# Nanobody variants against a bacteriocin immunity protein

Target, the bacteriocin immunity protein from Companilactobacillus: MNRTDYEQVFEVVDDMYNSLSKNPDSDPDVLKVLITAATYLNNKKSSPQIIASKTVNGIMLANASNKTKLDQDNWNRLKQLLEFAKNGGPMNPTDFRAQF

Starting nanobody, numbered sequentially along the chain: QVQLVESGGGLVQAGGSLRLSCAASGSTSNIMMMGWYRQAPGKQRELVAAINIISYADYADSVKGRFTISRGNAKNTVYLQMNSLSVEDTAVYYCAAFSAYQDPDGYYYFSPDYWGQGTQVTVSS

Computed backbone of the complex, before any changes:
């Protein structure tokens, strides 16, 4: 598969948005973070690693503020974004020792 | 459970600098983000800065360029370097830690479940 890093991150963001937008109880602030991420990926506003990391932070902060929850599929998608940000994606290995 | 211990607050003149520290202890392996919030009298608590486990930082617009959040060499420690302080930065500053939890129904959430007691920062003119 010869997808760019931007396309790989966009696919996860788009899948998460489509999943959450079908549920009327979904957090509108999380949806807004995902729309912003998709826009930045399309416009290449920053690196896909930076966009993925900012998106994870934005979702976590919105989720914490509004006390909303994620199902298993969307939790897995959030973890995929975090792993991409940690590792730079499949084509850009990074330091795997990240923890607090 | 996680305990957060803040230090570094105090009185400083406008234009001055302070460095806040927060150390987390206990069951810290699930912490995914740490951050600083502040609350001035009569105002709502607001996010100041947050840093994730890969050291990407996010800032409130009001502090960008003046404040820097960083992770310490020791695990479970974050710092907030506050430069060019003004009277509007006067507040109690709280460290917070964010962990992911799975509830009994199998849903996942993040919560700033762990908070420090707060450290007062007072900027005099």
């Amino acid at each position: 598969m010869n997808r760019t890093d931007y396309e790989q991150v966009f696919e996860v963001v788009d899948d998460m948005y489509n999943s959450l937008s079908k549920n009327p109880d979904s957090d509108p602030d999380v949806l807004k973070v995902l729309i912003t991420a998709a826009t930045y990926l399309n416009n290449k506003k920053s690196s896909p690693q930076i966009i993925a990391s900012k998106t994870v932070n934005g979702i976590m902060l919105a989720n914490a503020s509004n006390k909303t929850k994620l199902d298993q599929d969307n939790w897995n998608r959030l973890k995929q974004l975090l792993e991409f940000a940690k590792n730079g994606g499949p084509m850009n290995p990074t330091d795997f020792r990240a923890q607090f | 459970q996680v305990q957060l211990v803040e230090s570094g607050g105090g009185l400083v003149q406008a234009g001055g600098s302070l460095r806040l520290s927060c150390a987390a202890s206990g069951s810290t392996s699930n912490i995914m983000m740490m951050g600083w919030y502040r609350q001035a009298p009569g105002k709502q608590r607001e996010l100041v800065a947050a840093i994730n486990i890969i050291s990407y930082a996010d800032y409130a617009d009001s502090v960008k360029g003046r404040f820097t959040i960083s992770r310490g060499n020791a695990k479970n420690t974050v710092y907030l370097q506050m430069n060019s302080l003004s009277v509007e930065d006067t507040a109690v500053y709280y460290c917070a830690a964010f962990s992911a939890y799975q509830d009994p129904d199998g849903y996942y959430y993040f919560s700033p479940d762990y908070w420090g007691q707060g450290t007062q920062v007072t900027v005099s003119s």

However plausible, the structures and binding effects described here were computed, not measured.

1. D103Y, in the binder's CDR3, was predicted to be harmless, ranking level with the starting design, and was not kept. D103 had formed a salt bridge with target K69, whereas tyrosine found no steady partner. Binder D105 paired with the lysine instead, which may have offset the loss.

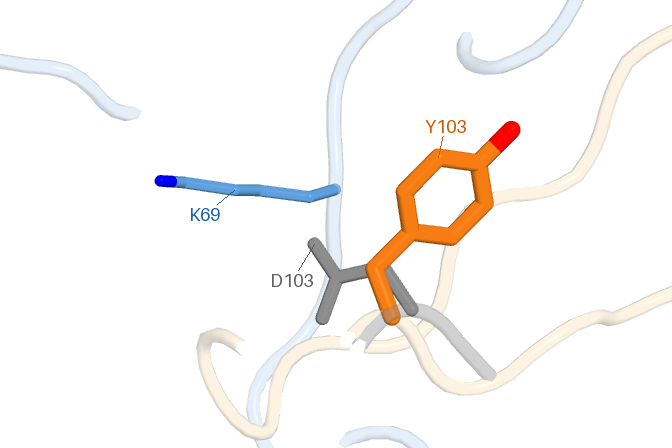
D103Y beside target K69, with the old side chain gray, the new one orange and the target blue. Only one of the repeated predictions is pictured each time, with dashes for its possible hydrogen bonds; only those that persist from model to model count as bonds in the text.

2. P112L, also in CDR3, was predicted to be helpful and gave the best design so far. Both side chains lay against target A64. Elsewhere, binder Y109 reached target N66, while some CDR2 contacts lapsed, including the hydrogen bond from N52 to target S53. Replacing the rigid proline may have relaxed the loop, though the contacts gave no clear explanation.

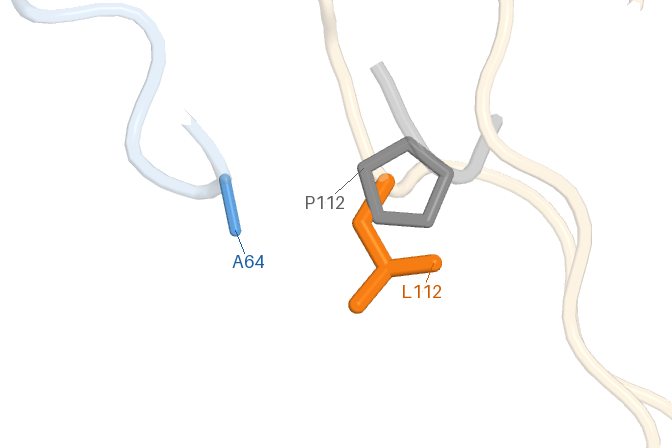
P112L beside target A64.

3. The prediction for F98I was helpful, and it was carried forward with P112L. This CDR3 position touched target L61 and A64 before and after. Binder I51 gained contact with target F100, and binder I53 with target L82 and A98, while binder Y109 left target N66. A smaller hydrophobic side chain may have let CDR2 settle closer.

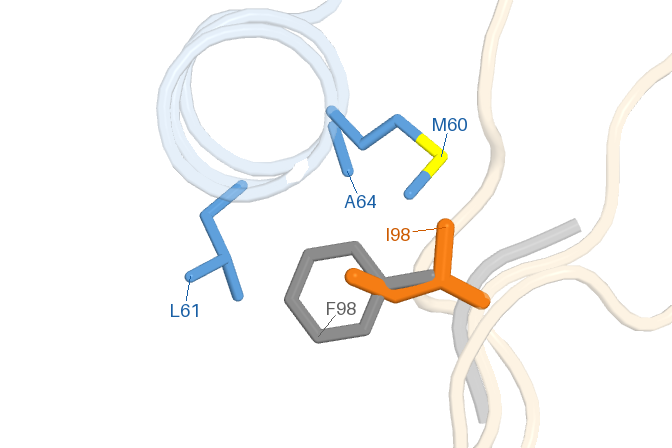
F98I with target M60, L61 and A64.

4. Y56F, in CDR2, was predicted to be neutral and was not adopted. Phenylalanine kept the contact with target S53 and the backbone hydrogen bond to target N57, and also touched target K54. The tyrosine hydroxyl appeared dispensable.

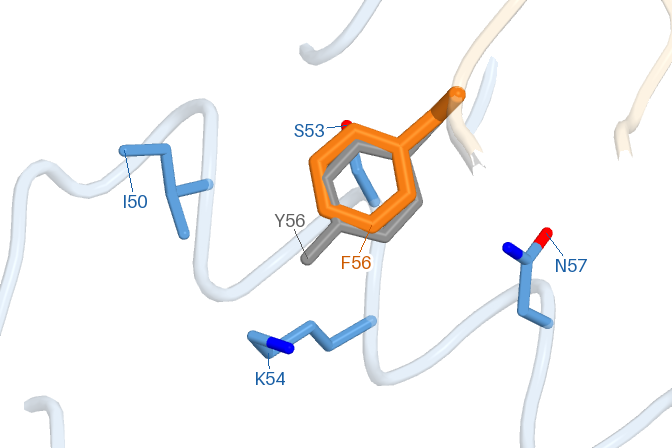
Y56F with target I50, S53, K54 and N57.

5. Shortening a CDR2 side chain with I53V was harmless in the prediction, leaving the best design so far unchanged. Valine no longer reached target L82 but still met target F96, A98, Q99 and F100, suggesting that the extra reach contributed little.

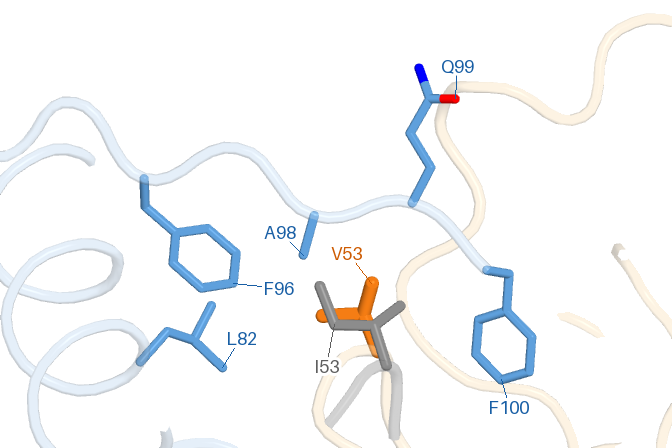
I53V among target L82, F96, A98, Q99 and F100.

6. F110Y was predicted to be harmful and was dropped. Either ring at this CDR3 position nestled among target M60, N63, A64, W75 and L78. The added hydroxyl was probably costly to bury in this largely nonpolar site without a hydrogen bond. Binder R71 also came near the like-charged target R97, but that occurred in harmless variants too.

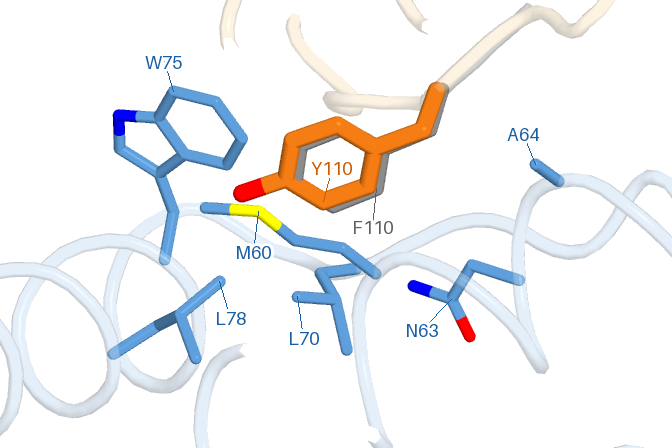
F110Y among target M60, N63, A64, W75 and L78.

7. I54V, in CDR2, made little predicted difference, so isoleucine stayed. Valine held on to target L82 and K86 but lost A85, and binder I53 parted from target F96 and A98. New hydrogen bonds, from binder S55 to target D95 and from the binder G72 backbone to target R97, may have compensated.

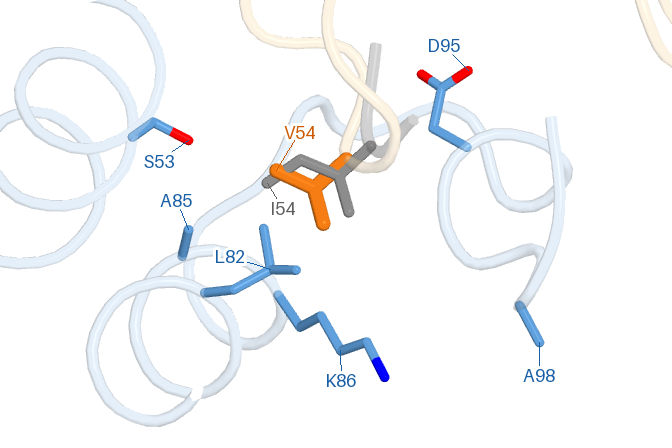
I54V with target L82, A85, K86 and D95.

8. N52Y was predicted to be very harmful and was discarded. The CDR2 asparagine had hydrogen-bonded to target N57, whereas tyrosine leaned on target N57 and M60 without that bond. Binder M33 also lost its hold on target N57, M60 and L61. The large ring probably crowded this neighbour off the helix.

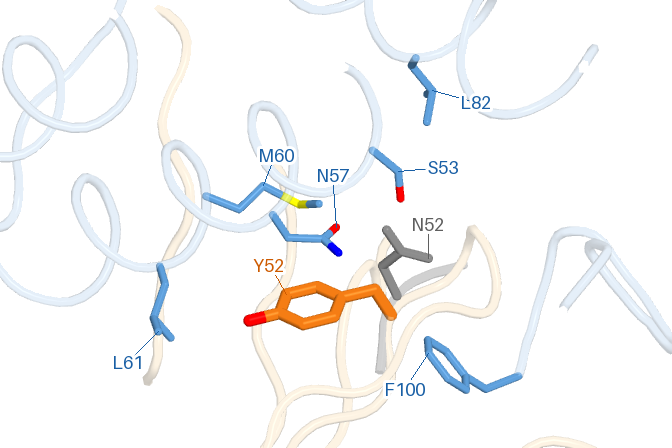
N52Y with target S53, N57, M60 and L61.

9. L112Y came out as harmful in the prediction, and leucine was retained. The CDR3 leucine only grazed target A64 in the best design so far, and tyrosine made fuller contact with it. The contacts therefore did not account for the decline.

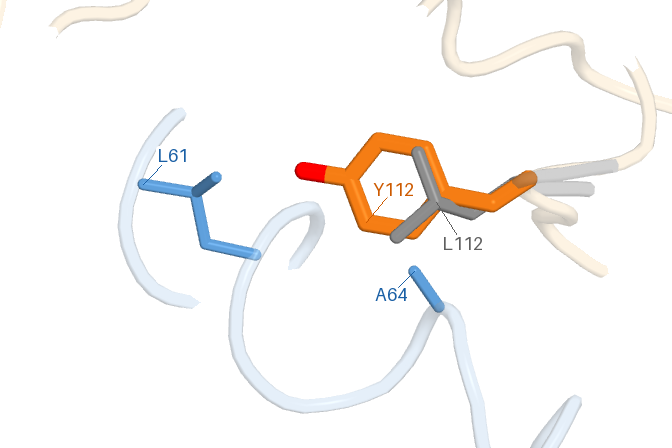
L112Y beside target L61 and A64.

10. Q102E, in CDR3, was predicted to be harmless but was not taken up. Glutamine had just brushed target Q72, and glutamate made no lasting contact, consistent with a peripheral position. Binder I53 again lost target F96 and A98 without evident cost.

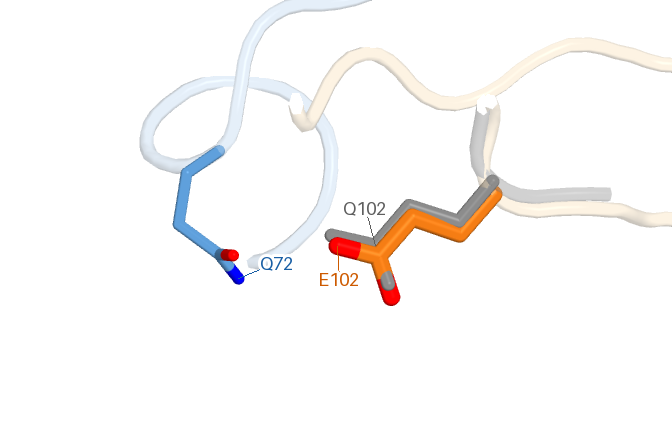
Q102E beside target Q72.

11. D58T, in CDR2, was predicted to be helpful and joined P112L/F98I in the best design so far. Threonine, like aspartate, hydrogen-bonded to target N57, and binder L112 now sat more fully against target A64. One possible reason is that a neutral hydroxyl can bond to the asparagine while shedding water more easily than a carboxylate.

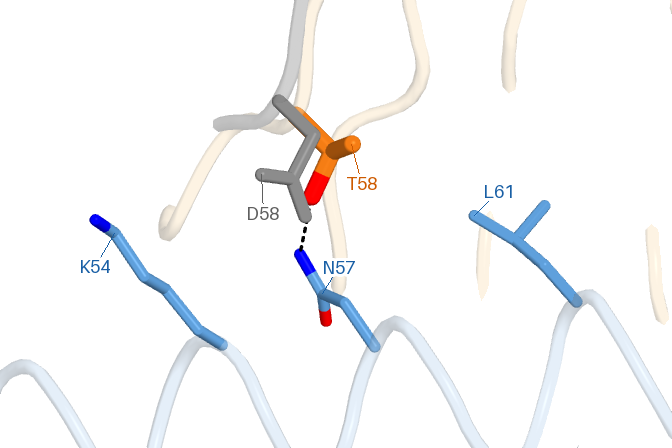
D58T with target K54, N57 and L61.

12. The predicted effect of I53T was neutral, and it was set aside. The CDR2 isoleucine had touched target L82, A98 and F100, while the smaller, polar threonine only skimmed L82. Binder I31, M34 and R71 also lost contact with target F100, which suggested that these contacts with the target's C-terminal tail mattered little.

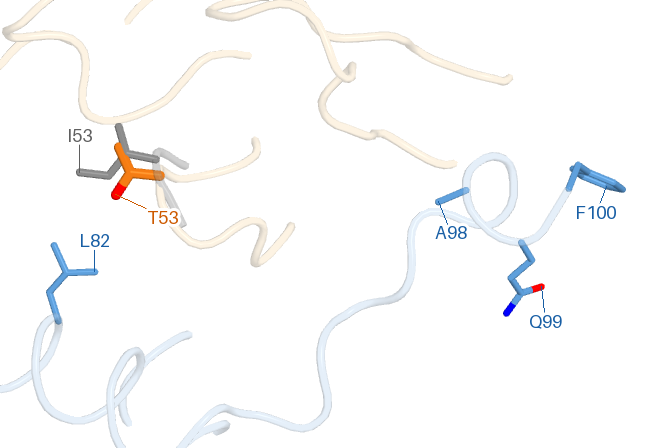
I53T with target L82, A98, Q99 and F100.

13. I53L was likewise predicted to be harmless and was not kept. Leucine is as large as isoleucine but branches differently, and it maintained none of the contacts with target L82, A98 and F100. As with valine and threonine, the position seemed to need no precise fit.

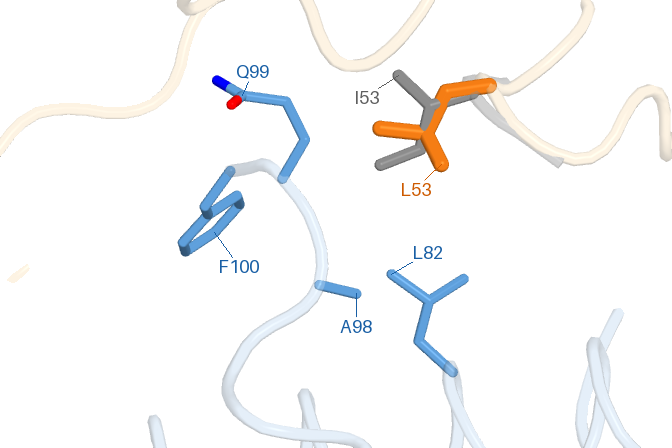
I53L with target L82, A98, Q99 and F100.

14. For M33T, in CDR1, the prediction was strongly harmful, and methionine stayed. Its long side chain had spanned target N57, M60 and L61, whereas threonine scarcely reached N57 and M60. The hydrogen bonds to target N57 from binder N52 and the Y56 backbone also disappeared. Methionine probably both covered the hydrophobic helix face and supported the adjacent polar contacts.

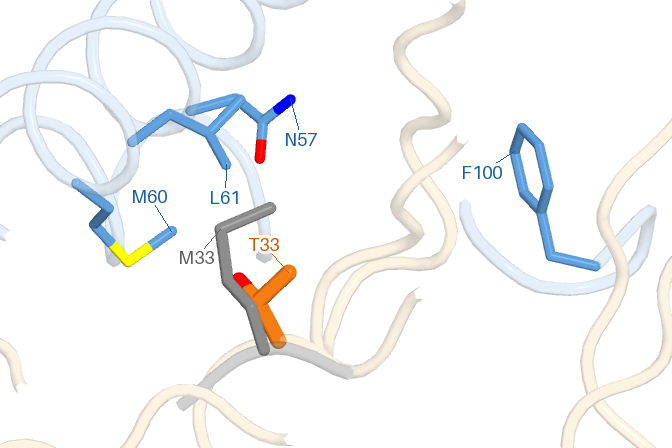
M33T with target N57, M60 and L61.

15. Y56N was predicted to be harmful and was rejected. Asparagine preserved the CDR2 backbone bond to target N57 and added a hydrogen bond to target S53, but lost target K54. Binder M33 also lost target M60, and binder I31 and M34 lost target F100. Since phenylalanine had been tolerated, the ring's packing seemed worth more than the new bond.

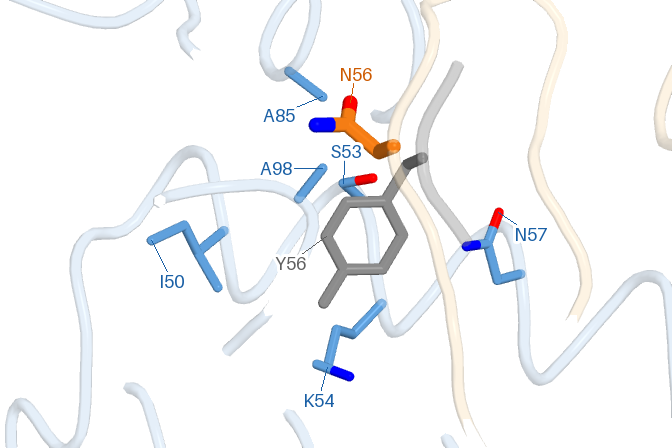
Y56N with target I50, S53, K54 and N57.

16. L112K, in CDR3, was harmless by prediction and did not displace leucine. Lysine still rested on target A64 and added a hydrogen bond to target S65. Flexible aliphatic chains, charged or not, may suit this position better than the rings of proline and tyrosine.

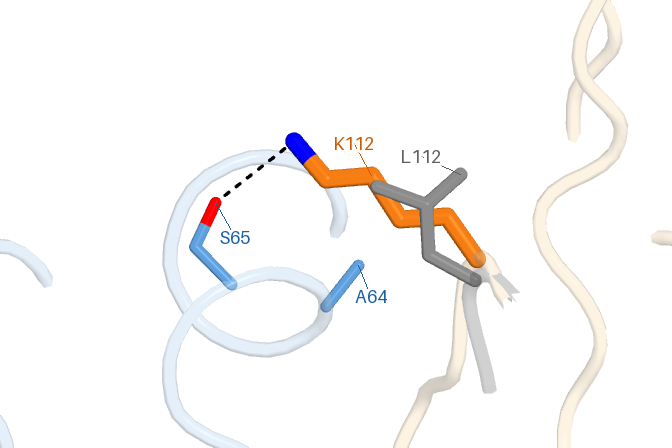
L112K beside target A64 and S65.

17. I31L, in CDR1, was predicted to be neutral and was not carried forward. Both isomers lay against target F100, which apparently accepted either hydrophobic shape.

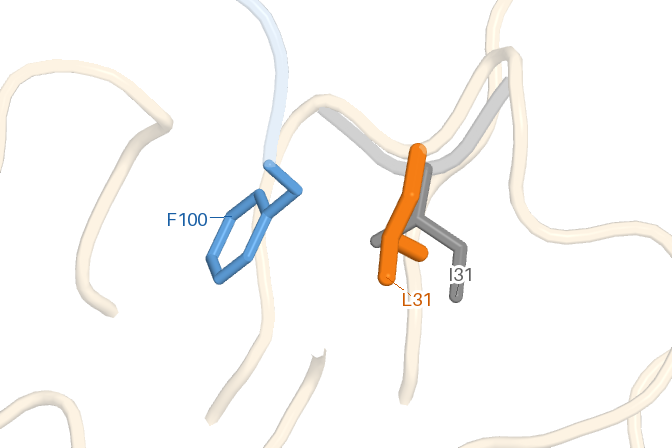
I31L beside target F100.

The best design overall carried D58T/F98I/P112L. It ranked far above the start, and its interface was predicted with confidence.

Final sequence: QVQLVESGGGLVQAGGSLRLSCAASGSTSNIMMMGWYRQAPGKQRELVAAINIISYATYADSVKGRFTISRGNAKNTVYLQMNSLSVEDTAVYYCAAISAYQDPDGYYYFSLDYWGQGTQVTVSS

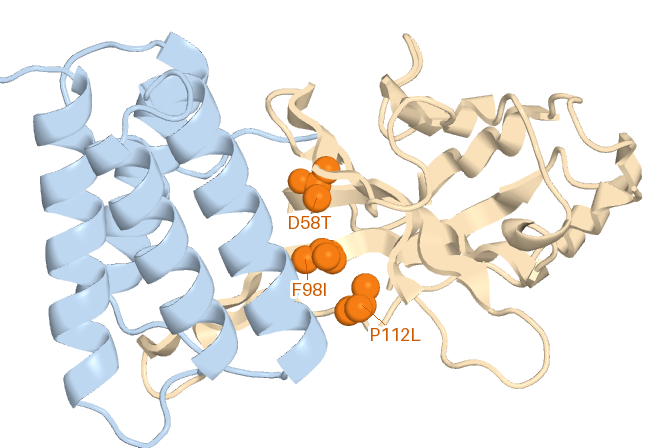
The whole final complex, with the target pale blue, the binder pale orange and the side chains changed by D58T/F98I/P112L as orange spheres.

The predictions favored a binder that covered the target's helical surface at N57, M60, L61 and A64. On the binder, this meant a long hydrophobic methionine at 33, a compact hydrogen-bonding asparagine at 52, an aromatic ring at 56 and threonine rather than aspartate at 58. In CDR3, they favored isoleucine over phenylalanine at 98, leucine or lysine at 112, and phenylalanine at 110 against target M60, W75 and L78. Binder Y108 also hydrogen-bonded to target L70 and Q72, though it was never varied.

Binder positions 31, 53, 54, 102 and 103 tolerated the substitutions tried without gaining from them. The changes to avoid, according to the predictions, were tyrosine at 110 or 112, a small polar residue at 56 and, most of all, a bulky ring at 52 or a short polar side chain at 33.